# A minibinder for aspartate/glutamate leucyltransferase

The target is aspartate/glutamate leucyltransferase from Alteromonadales.

Target sequence: MSEETPPKENAIYLGLTQTFPCSYLENQKEQLLTLTDTVVESALYERMLGLGFRRSGNAIYKPHCPNCSACQSIRIPAADFKPSRRQKRTSKQNQKFSWHHSTEVKTNYYPLYEKYINERHRDGSMYPASTEQFEQFLLCDWLPDNYIEIYDNQKLIGVAVIDLLDKSVSAIYSFFDPDYHKHSLGSYMILLTIELAKQLNRDYVYLGYQINDCRKMNYKTKYQPYQLLTDAGWLIQEELSSS

Starting binder: MKRLQVNDYGDNFVVYYFDEENKKVIMYLYDLDDPDYTEEEKEKIRKLLERLKKERDKYQDSFFFFR

Folding the sequences together gives this model.
Amino acid sequence: MSEETPPKENAIYLGLTQTFPCSYLENQKEQLLTLTDTVVESALYERMLGLGFRRSGNAIYKPHCPNCSACQSIRIPAADFKPSRRQKRTSKQNQKFSWHHSTEVKTNYYPLYEKYINERHRDGSMYPASTEQFEQFLLCDWLPDNYIEIYDNQKLIGVAVIDLLDKSVSAIYSFFDPDYHKHSLGSYMILLTIELAKQLNRDYVYLGYQINDCRKMNYKTKYQPYQLLTDAGWLIQEELSSS
Amino acid sequence: MKRLQVNDYGDNFVVYYFDEENKKVIMYLYDLDDPDYTEEEKEKIRKLLERLKKERDKYQDSFFFFR
């Protein structure tokens, strides 16, 4: 390689975790690529989202499972999104609730998160809820705070943690009041995230990973059109039909 | 175990150097859409990609990047 060919390259140092049981597919081991001790800027993070990485708290990671490739990165071209009839109904059923974009974390988030985890997700790795878990996994030191909040009058009933980036929005995690289970607030917050991305002229909404054979992770393809990351790059759903 | 992985997305590509025994990985990103690249620089990057793909195929189970 000659001096006259140096691309704008920097080595990015990653680690591999130990293997551990997969939370989504029985009989599979999970292992992650993780970014190690590097100052992260939002531009690098956005580039890494396009390469199939995500964040949890301050950590940037990507699945690198020993014998499994089931996790498919999925994103929605926001301007092309067309809600289904069911999704339009979900939006109408929730029109009585107000929502807005917030740029600061508020003290009533944790009690809602605690209720969500402890009542609905007792079998998950985040149970029992704690302020340490909330801060470690949902908050991020190197990225500005962005949230979608849903209110029933003065009562906070849903929060979506999102990353607002130069060209995209990434959906990190959402939690809602379990007493509102009949309102499909999880789905509604995805619809609101896409709407916010459209309002802010972002190209993509990253929804994390899709897993065909996992009921907890196979619902994201209902938001259409979508793209999946493959070895050949991001392919629209029509190009994926050959599989 | 050490290996080289090359992901070619057309407009950009990613090179991973895995040292699985030590649980270390080095990643390099090459973006052919970067407006700061001349066409000459883009062609040099494409040639690098082809060379790395040949090196990957030669040493699929174990690989050091040799200079």

All structures and binding effects here are computed estimates that await experimental testing.

## Mutant 1

The binder receives isoleucine in place of Asn22, leucine in place of Lys23 and glutamine in place of Leu29. In the parent sequence, meaning the best design so far, Lys23 contacts target Leu16 and Gln18, while Leu29 rests against target Ile12, Arg47 and Leu51.

Predicted binding moves sharply downward. No reliable pose emerges, so the cause is unclear.

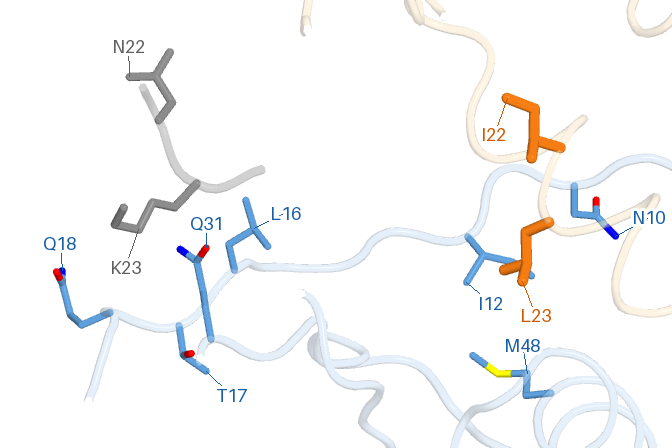
Leucine in place of Lys23 and isoleucine in place of Asn22, overlaid on the parent pose near target Leu16 and Gln18, with old side chains gray, new ones orange and target residues blue. The close-ups each come from a single predicted structure, whose polar contacts are dashed; some don't hold up in repeat predictions, and the text doesn't count them.

## Mutant 2

This mutant has arginine in place of Phe13, asparagine in place of Met27 and leucine in place of Asp31. Only Met27 makes substantial contact, with target Ile12, Leu14 and Phe53.

Predicted affinity is greatly diminished. The pose is uncertain, but polar asparagine plausibly suits this hydrophobic patch poorly.

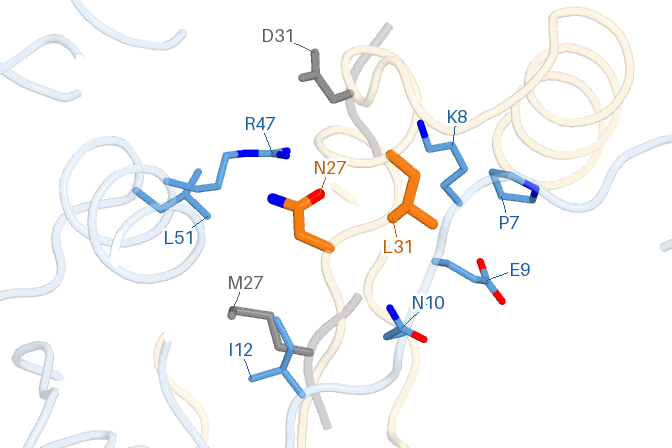
Asparagine in place of Met27 and leucine in place of Asp31, overlaid on the parent pose near target Ile12 and Arg47.

## Mutant 3

The mutations are isoleucine in place of Lys23, glutamine in place of Asp34 and histidine in place of Lys44. Only Lys23 steadily engages the target, including a backbone hydrogen bond to its Leu16.

The computed call is worse. Without a dependable pose, contacts cannot explain why.

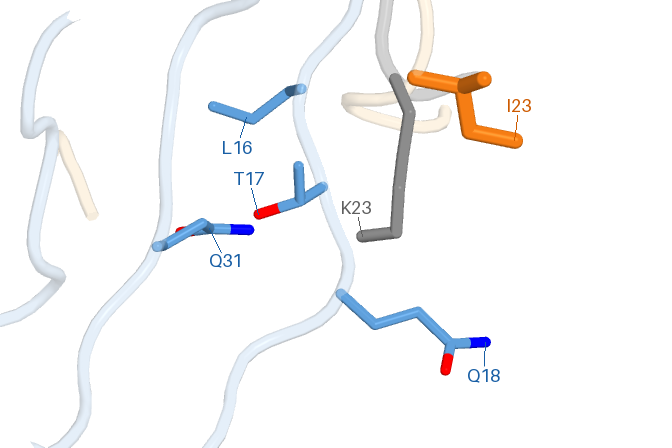
Isoleucine in place of Lys23, near target Leu16 and Gln18.

## Mutant 4

Here isoleucine stands in place of Tyr9, and glutamate in place of both Tyr28 and Tyr37. Tyr9, in a loop, touches target Leu51, Asp231 and Gly233; Tyr28 meets target Asn10 and Ala11.

This mutant is predicted to bind less strongly than the parent sequence, still the starting binder. Its placement is unresolved, though lost aromatic packing may contribute.

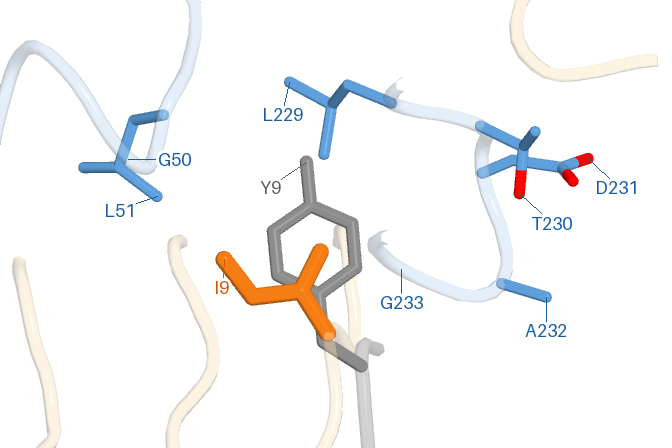
Isoleucine in place of Tyr9, near target Leu51 and Gly233.

## Mutant 5

Next come tryptophan in place of Tyr9, valine in place of Asn12, glycine in place of Lys23 and proline in place of Phe63. Tyr9 and Lys23 make the contacts described above, and Asn12 grazes target Arg47.

Modelled binding moves upward, and all four mutations are carried forward. Trp9 spans target Leu51, Leu229, Ala232 and Gly233 and hydrogen-bonds to the target's Asp231 backbone, so the larger ring probably helps. Gly23 keeps the backbone bond to target Leu16, which needs no side chain.

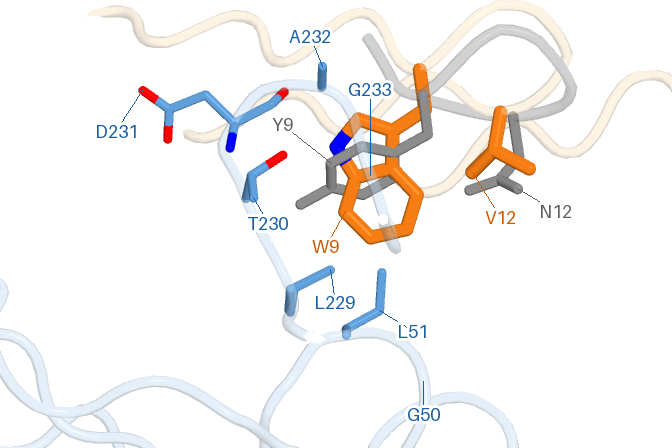
Tryptophan in place of Tyr9 and valine in place of Asn12, with target Leu51 and Leu229.

## Mutant 6

The binder takes glutamate in place of Gln5, serine in place of Leu29 and leucine in place of Phe65. Only Leu29 has steady contacts, with target Asn10, Arg47 and Leu51.

Predicted affinity improves, making this the parent sequence. Ser29 still meets target Leu51 and Glu5 brushes target His64, but Trp9 loses its hydrogen bond. These contacts do not explain the gain.

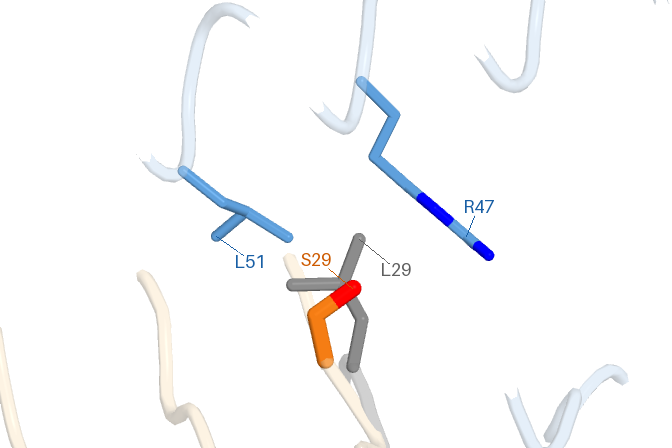
Serine in place of Leu29, near target Arg47 and Leu51.

## Mutant 7

This mutant combines tyrosine in place of Trp9, phenylalanine in place of Tyr16, leucine in place of Tyr28 and lysine in place of Leu48. Their original target partners include, respectively, Leu51, Lys62, Asn10 and Pro6.

The model's call is worse. Each of those contacts disappears, and any could matter. Phenylalanine, for example, lacks the hydroxyl that lets tyrosine hydrogen-bond to target Lys62.

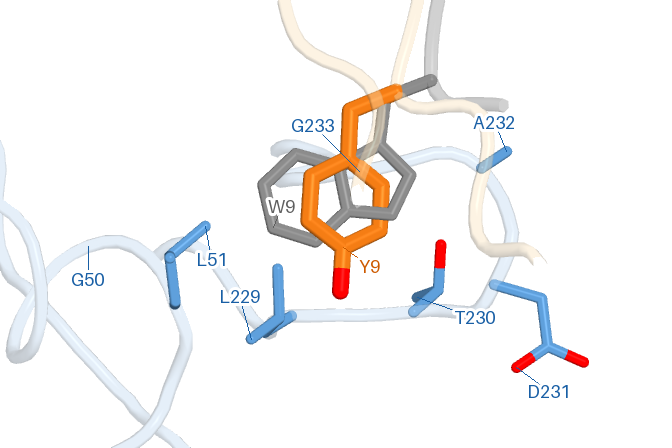
Tyrosine in place of Trp9, near target Leu51 and Leu229.

## Mutant 8

The mutations are glutamate in place of Asn7, isoleucine in place of Phe18 and aspartate in place of Glu41. Phe18, on the second strand, lies against target His64; helical Glu41 touches target Pro7.

The mutant is expected to bind more strongly and becomes the parent sequence. Ile18 only grazes target His64, which now hydrogen-bonds to binder Glu5, and Ser29 gains a hydrogen bond to target Arg47. These polar contacts may outweigh the lost packing.

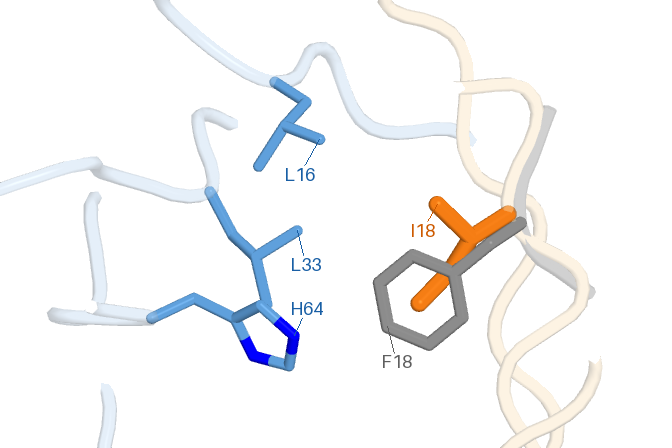
Isoleucine in place of Phe18, near target Leu16 and His64.

## Mutant 9

Now phenylalanine stands in place of Trp9, aspartate in place of Gly23 and glutamate in place of Met27. Trp9 covers the target's Ala232 loop, Gly23 pairs with target Leu16, and Met27 nestles among target Ile12, Leu14, Leu51 and Phe53.

Per the model, binding falls steeply. No trustworthy pose results, but placing a charge among hydrophobic residues is a likely cost.

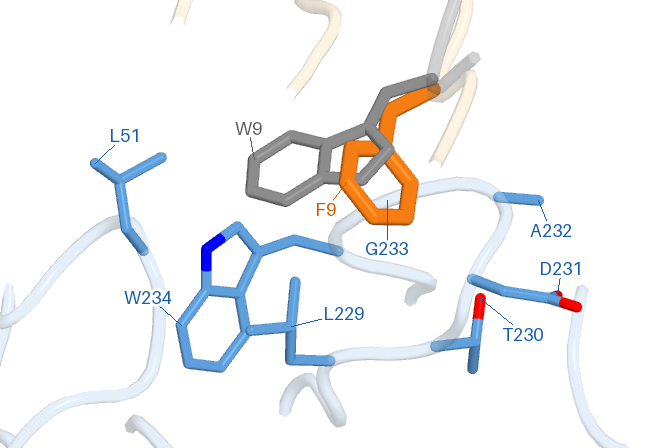
Phenylalanine in place of Trp9, overlaid on the parent pose near target Leu51 and Leu229.

## Mutant 10

Three starting residues return: tyrosine in place of Trp9, and phenylalanine in place of both Ile18 and Leu65. Trp9 reaches from target Leu51 to Ala232, while Ile18 skims target Leu16 and His64.

Computed affinity is diminished. Phe18 packs more closely, but Tyr9 misses target Ala232, and binder Met27 and Ser29 release target Leu51. The smaller ring probably fills this site less well.

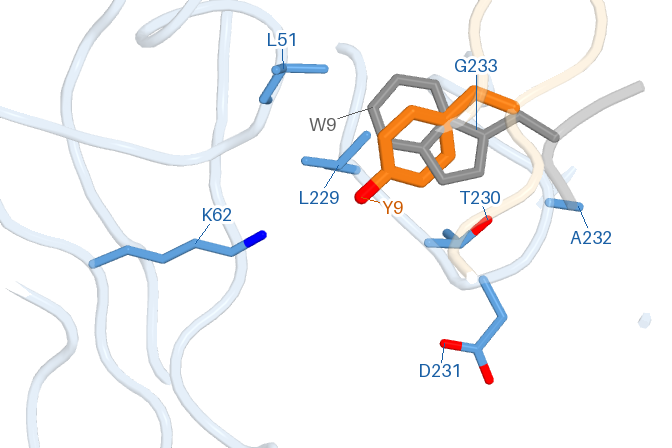
Tyrosine in place of Trp9, near target Leu51 and Ala232.

## Mutant 11

This mutant has phenylalanine in place of Trp9, valine in place of Tyr28 and glutamate in place of Lys44. Trp9 sits as before, Tyr28 touches target Pro6, Asn10 and Ala11, and Lys44 grazes target Glu4.

The predicted verdict is worse. Phe9 misses target Ala232 and Val28 retains only target Ala11. Reduced packing seems to outweigh a new salt bridge from binder Glu7 to target Lys62.

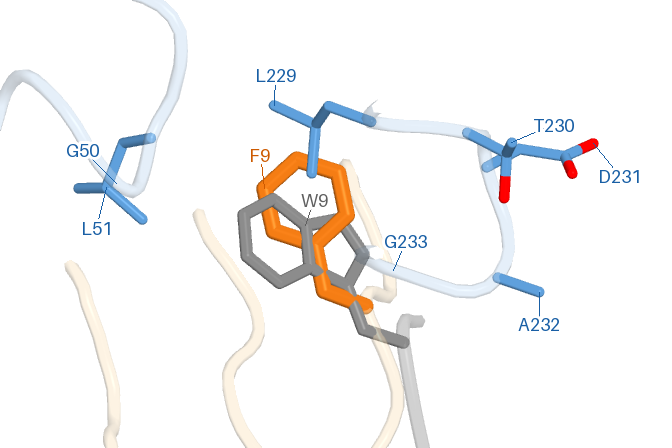
Phenylalanine in place of Trp9, near target Leu229 and Ala232.

## Mutant 12

The binder receives arginine in place of Glu5, methionine in place of Glu20 and aspartate in place of Arg51. Glu5 hydrogen-bonds to target His64; the others lightly touch target Leu16 and Glu4, respectively.

It is predicted to bind less strongly than the parent sequence. Arg5 keeps the hydrogen bond but brings positive charge near target Lys62, suggesting repulsion. Asp51 has no steady contact.

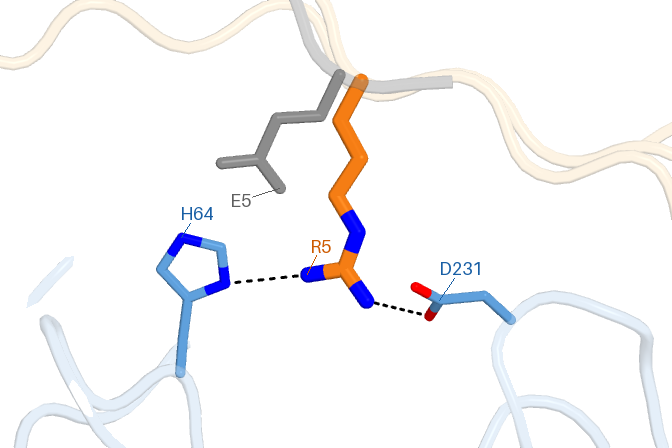
Arginine in place of Glu5, near target His64 and Asp231.

## Mutant 13

Next are lysine in place of both Glu7 and Arg67, isoleucine in place of Val25 and alanine in place of Arg51. Val25, on the third strand, makes the main contacts, with target Leu14 and Leu33.

Modelled binding moves far downward. Lys7 forms a salt bridge with target Asp231, but Ile25 and Tyr16 lose target Leu33, and hydrogen bonds to target Lys62 and His64 vanish. Extra bulk at position 25 may disturb its neighbours.

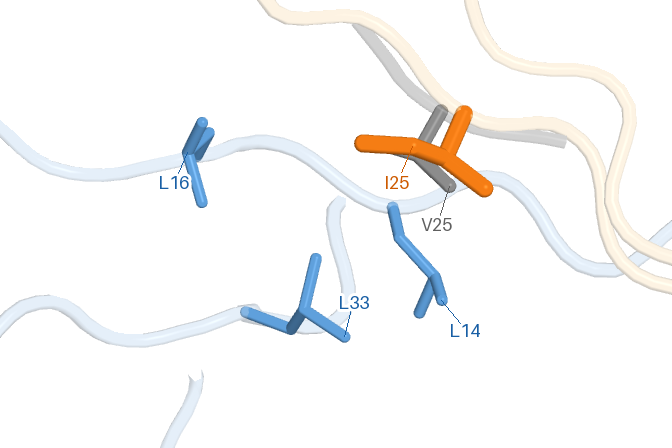
Isoleucine in place of Val25, near target Leu14 and Leu33.

## Mutant 14

The mutations are leucine in place of Arg3, tyrosine in place of Glu5 and phenylalanine in place of Val25. Arg3 grazes target His64, Glu5 hydrogen-bonds to it, and Val25 meets target Leu14 and Leu33.

Expected affinity is much reduced. Phe25 additionally reaches target Leu16, but the binder shifts, losing Gly23's backbone bond and the bond to target His64. The ring may be too large for the paired strands.

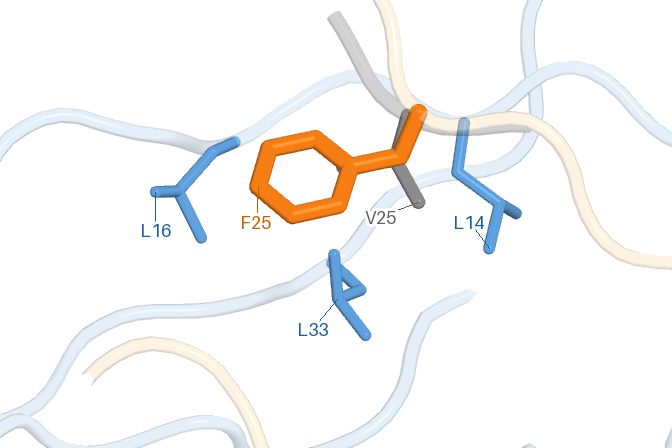
Phenylalanine in place of Val25, near target Leu14, Leu16 and Leu33.

## Mutant 15

Here leucine stands in place of both Trp9 and Met27, and tyrosine in place of Arg67. Trp9 and Met27 both pack around target Leu51.

The computed call is far worse. No clear pose forms; hydrophobicity alone may not replace tryptophan's breadth or methionine's flexible reach.

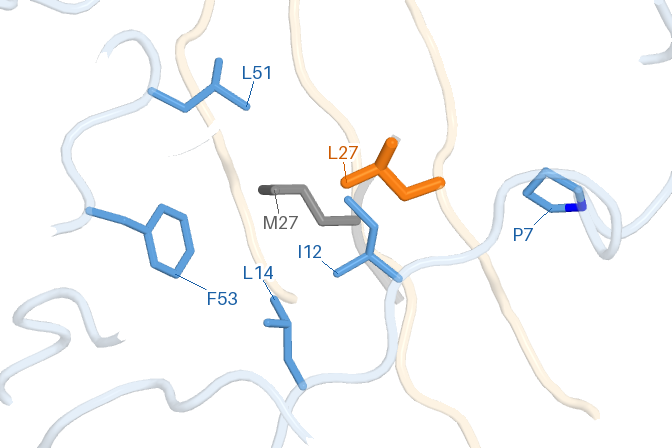
Leucine in place of Met27, near target Ile12, Leu14 and Phe53.

## Mutant 16

This mutant carries leucine in place of Asp8, phenylalanine in place of Tyr30 and arginine in place of Lys44. Tyr30 rests on target Pro6, while the others make only glancing contacts.

It is predicted to bind much less strongly. The pose shifts, Phe30 leaves target Pro6, Trp9 loses target Ala232, and Ser29 releases target Arg47 and Leu51. Which mutation causes this is unclear.

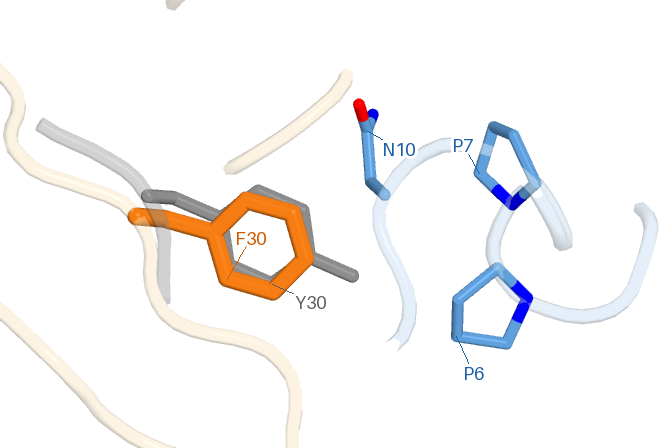
Phenylalanine in place of Tyr30, near target Pro6 and Pro7.

## Mutant 17

The binder takes aspartate in place of Glu21, asparagine in place of Asp33 and isoleucine in place of Leu49. The first two lie in loops and the third in the helix, none steadily touching the target.

Per the model, binding moves upward, and the mutations are kept. The new residues also lack steady contacts, leaving the gain unexplained.

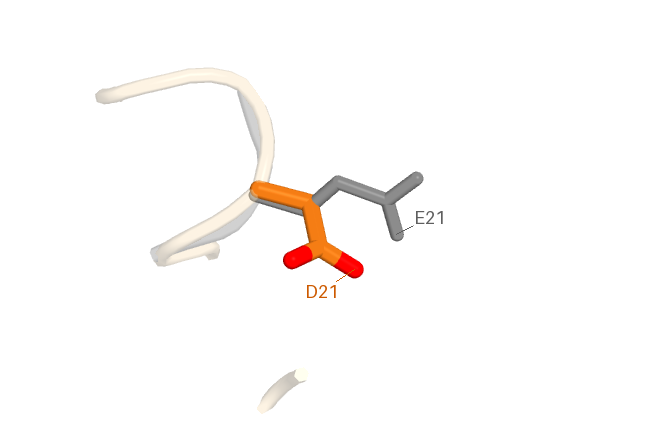
Aspartate in place of Glu21, with no target residue close enough to draw.

## What the predictions favor

Mutant 17 is the best design overall, combining its own mutations with those of mutants 5, 6 and 8. It has a confidently modelled interface and is predicted to bind far better than the start.

Final binder: MKRLEVEDWGDVFVVYYIDEDNGKVIMYSYDLNDPDYTEEDKEKIRKLIERLKKERDKYQDSPFLFR

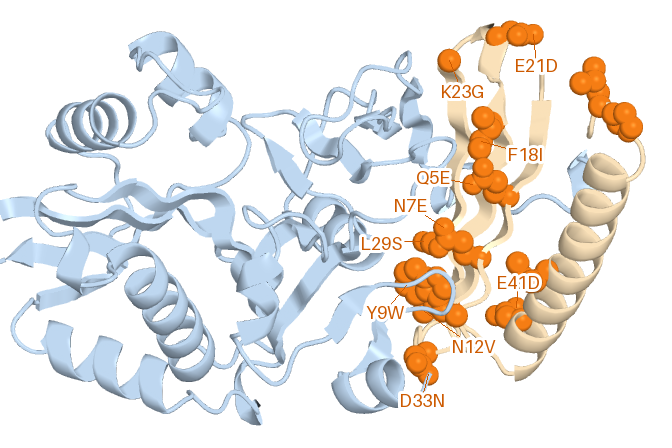
The final complex, with the target pale blue, the binder pale orange and side chains that differ from the start as orange spheres.

Because mutations always come in groups, individual preferences are inferences. The predictions favor a binder strand whose Gly23, Val25 and Met27 pair backbone to backbone with target Leu16, Leu14 and Ile12. They prefer compact valine at 25, flexible, nonpolar methionine at 27, and broad tryptophan at 9 to bridge target Leu51 and Ala232.

Around this core, they favor hydrogen bonds from binder Glu5 and Tyr16 to target His64 and Lys62, respectively. Binder Tyr28, Tyr30 and Leu48 cover the target's N-terminal segment, where binder Arg51 forms a salt bridge with target Glu4.

The changes to avoid, as modelled, are smaller side chains at binder positions 9 and 28, extra bulk at 25, polar or branched replacements at 27, and positive charge beside target Lys62.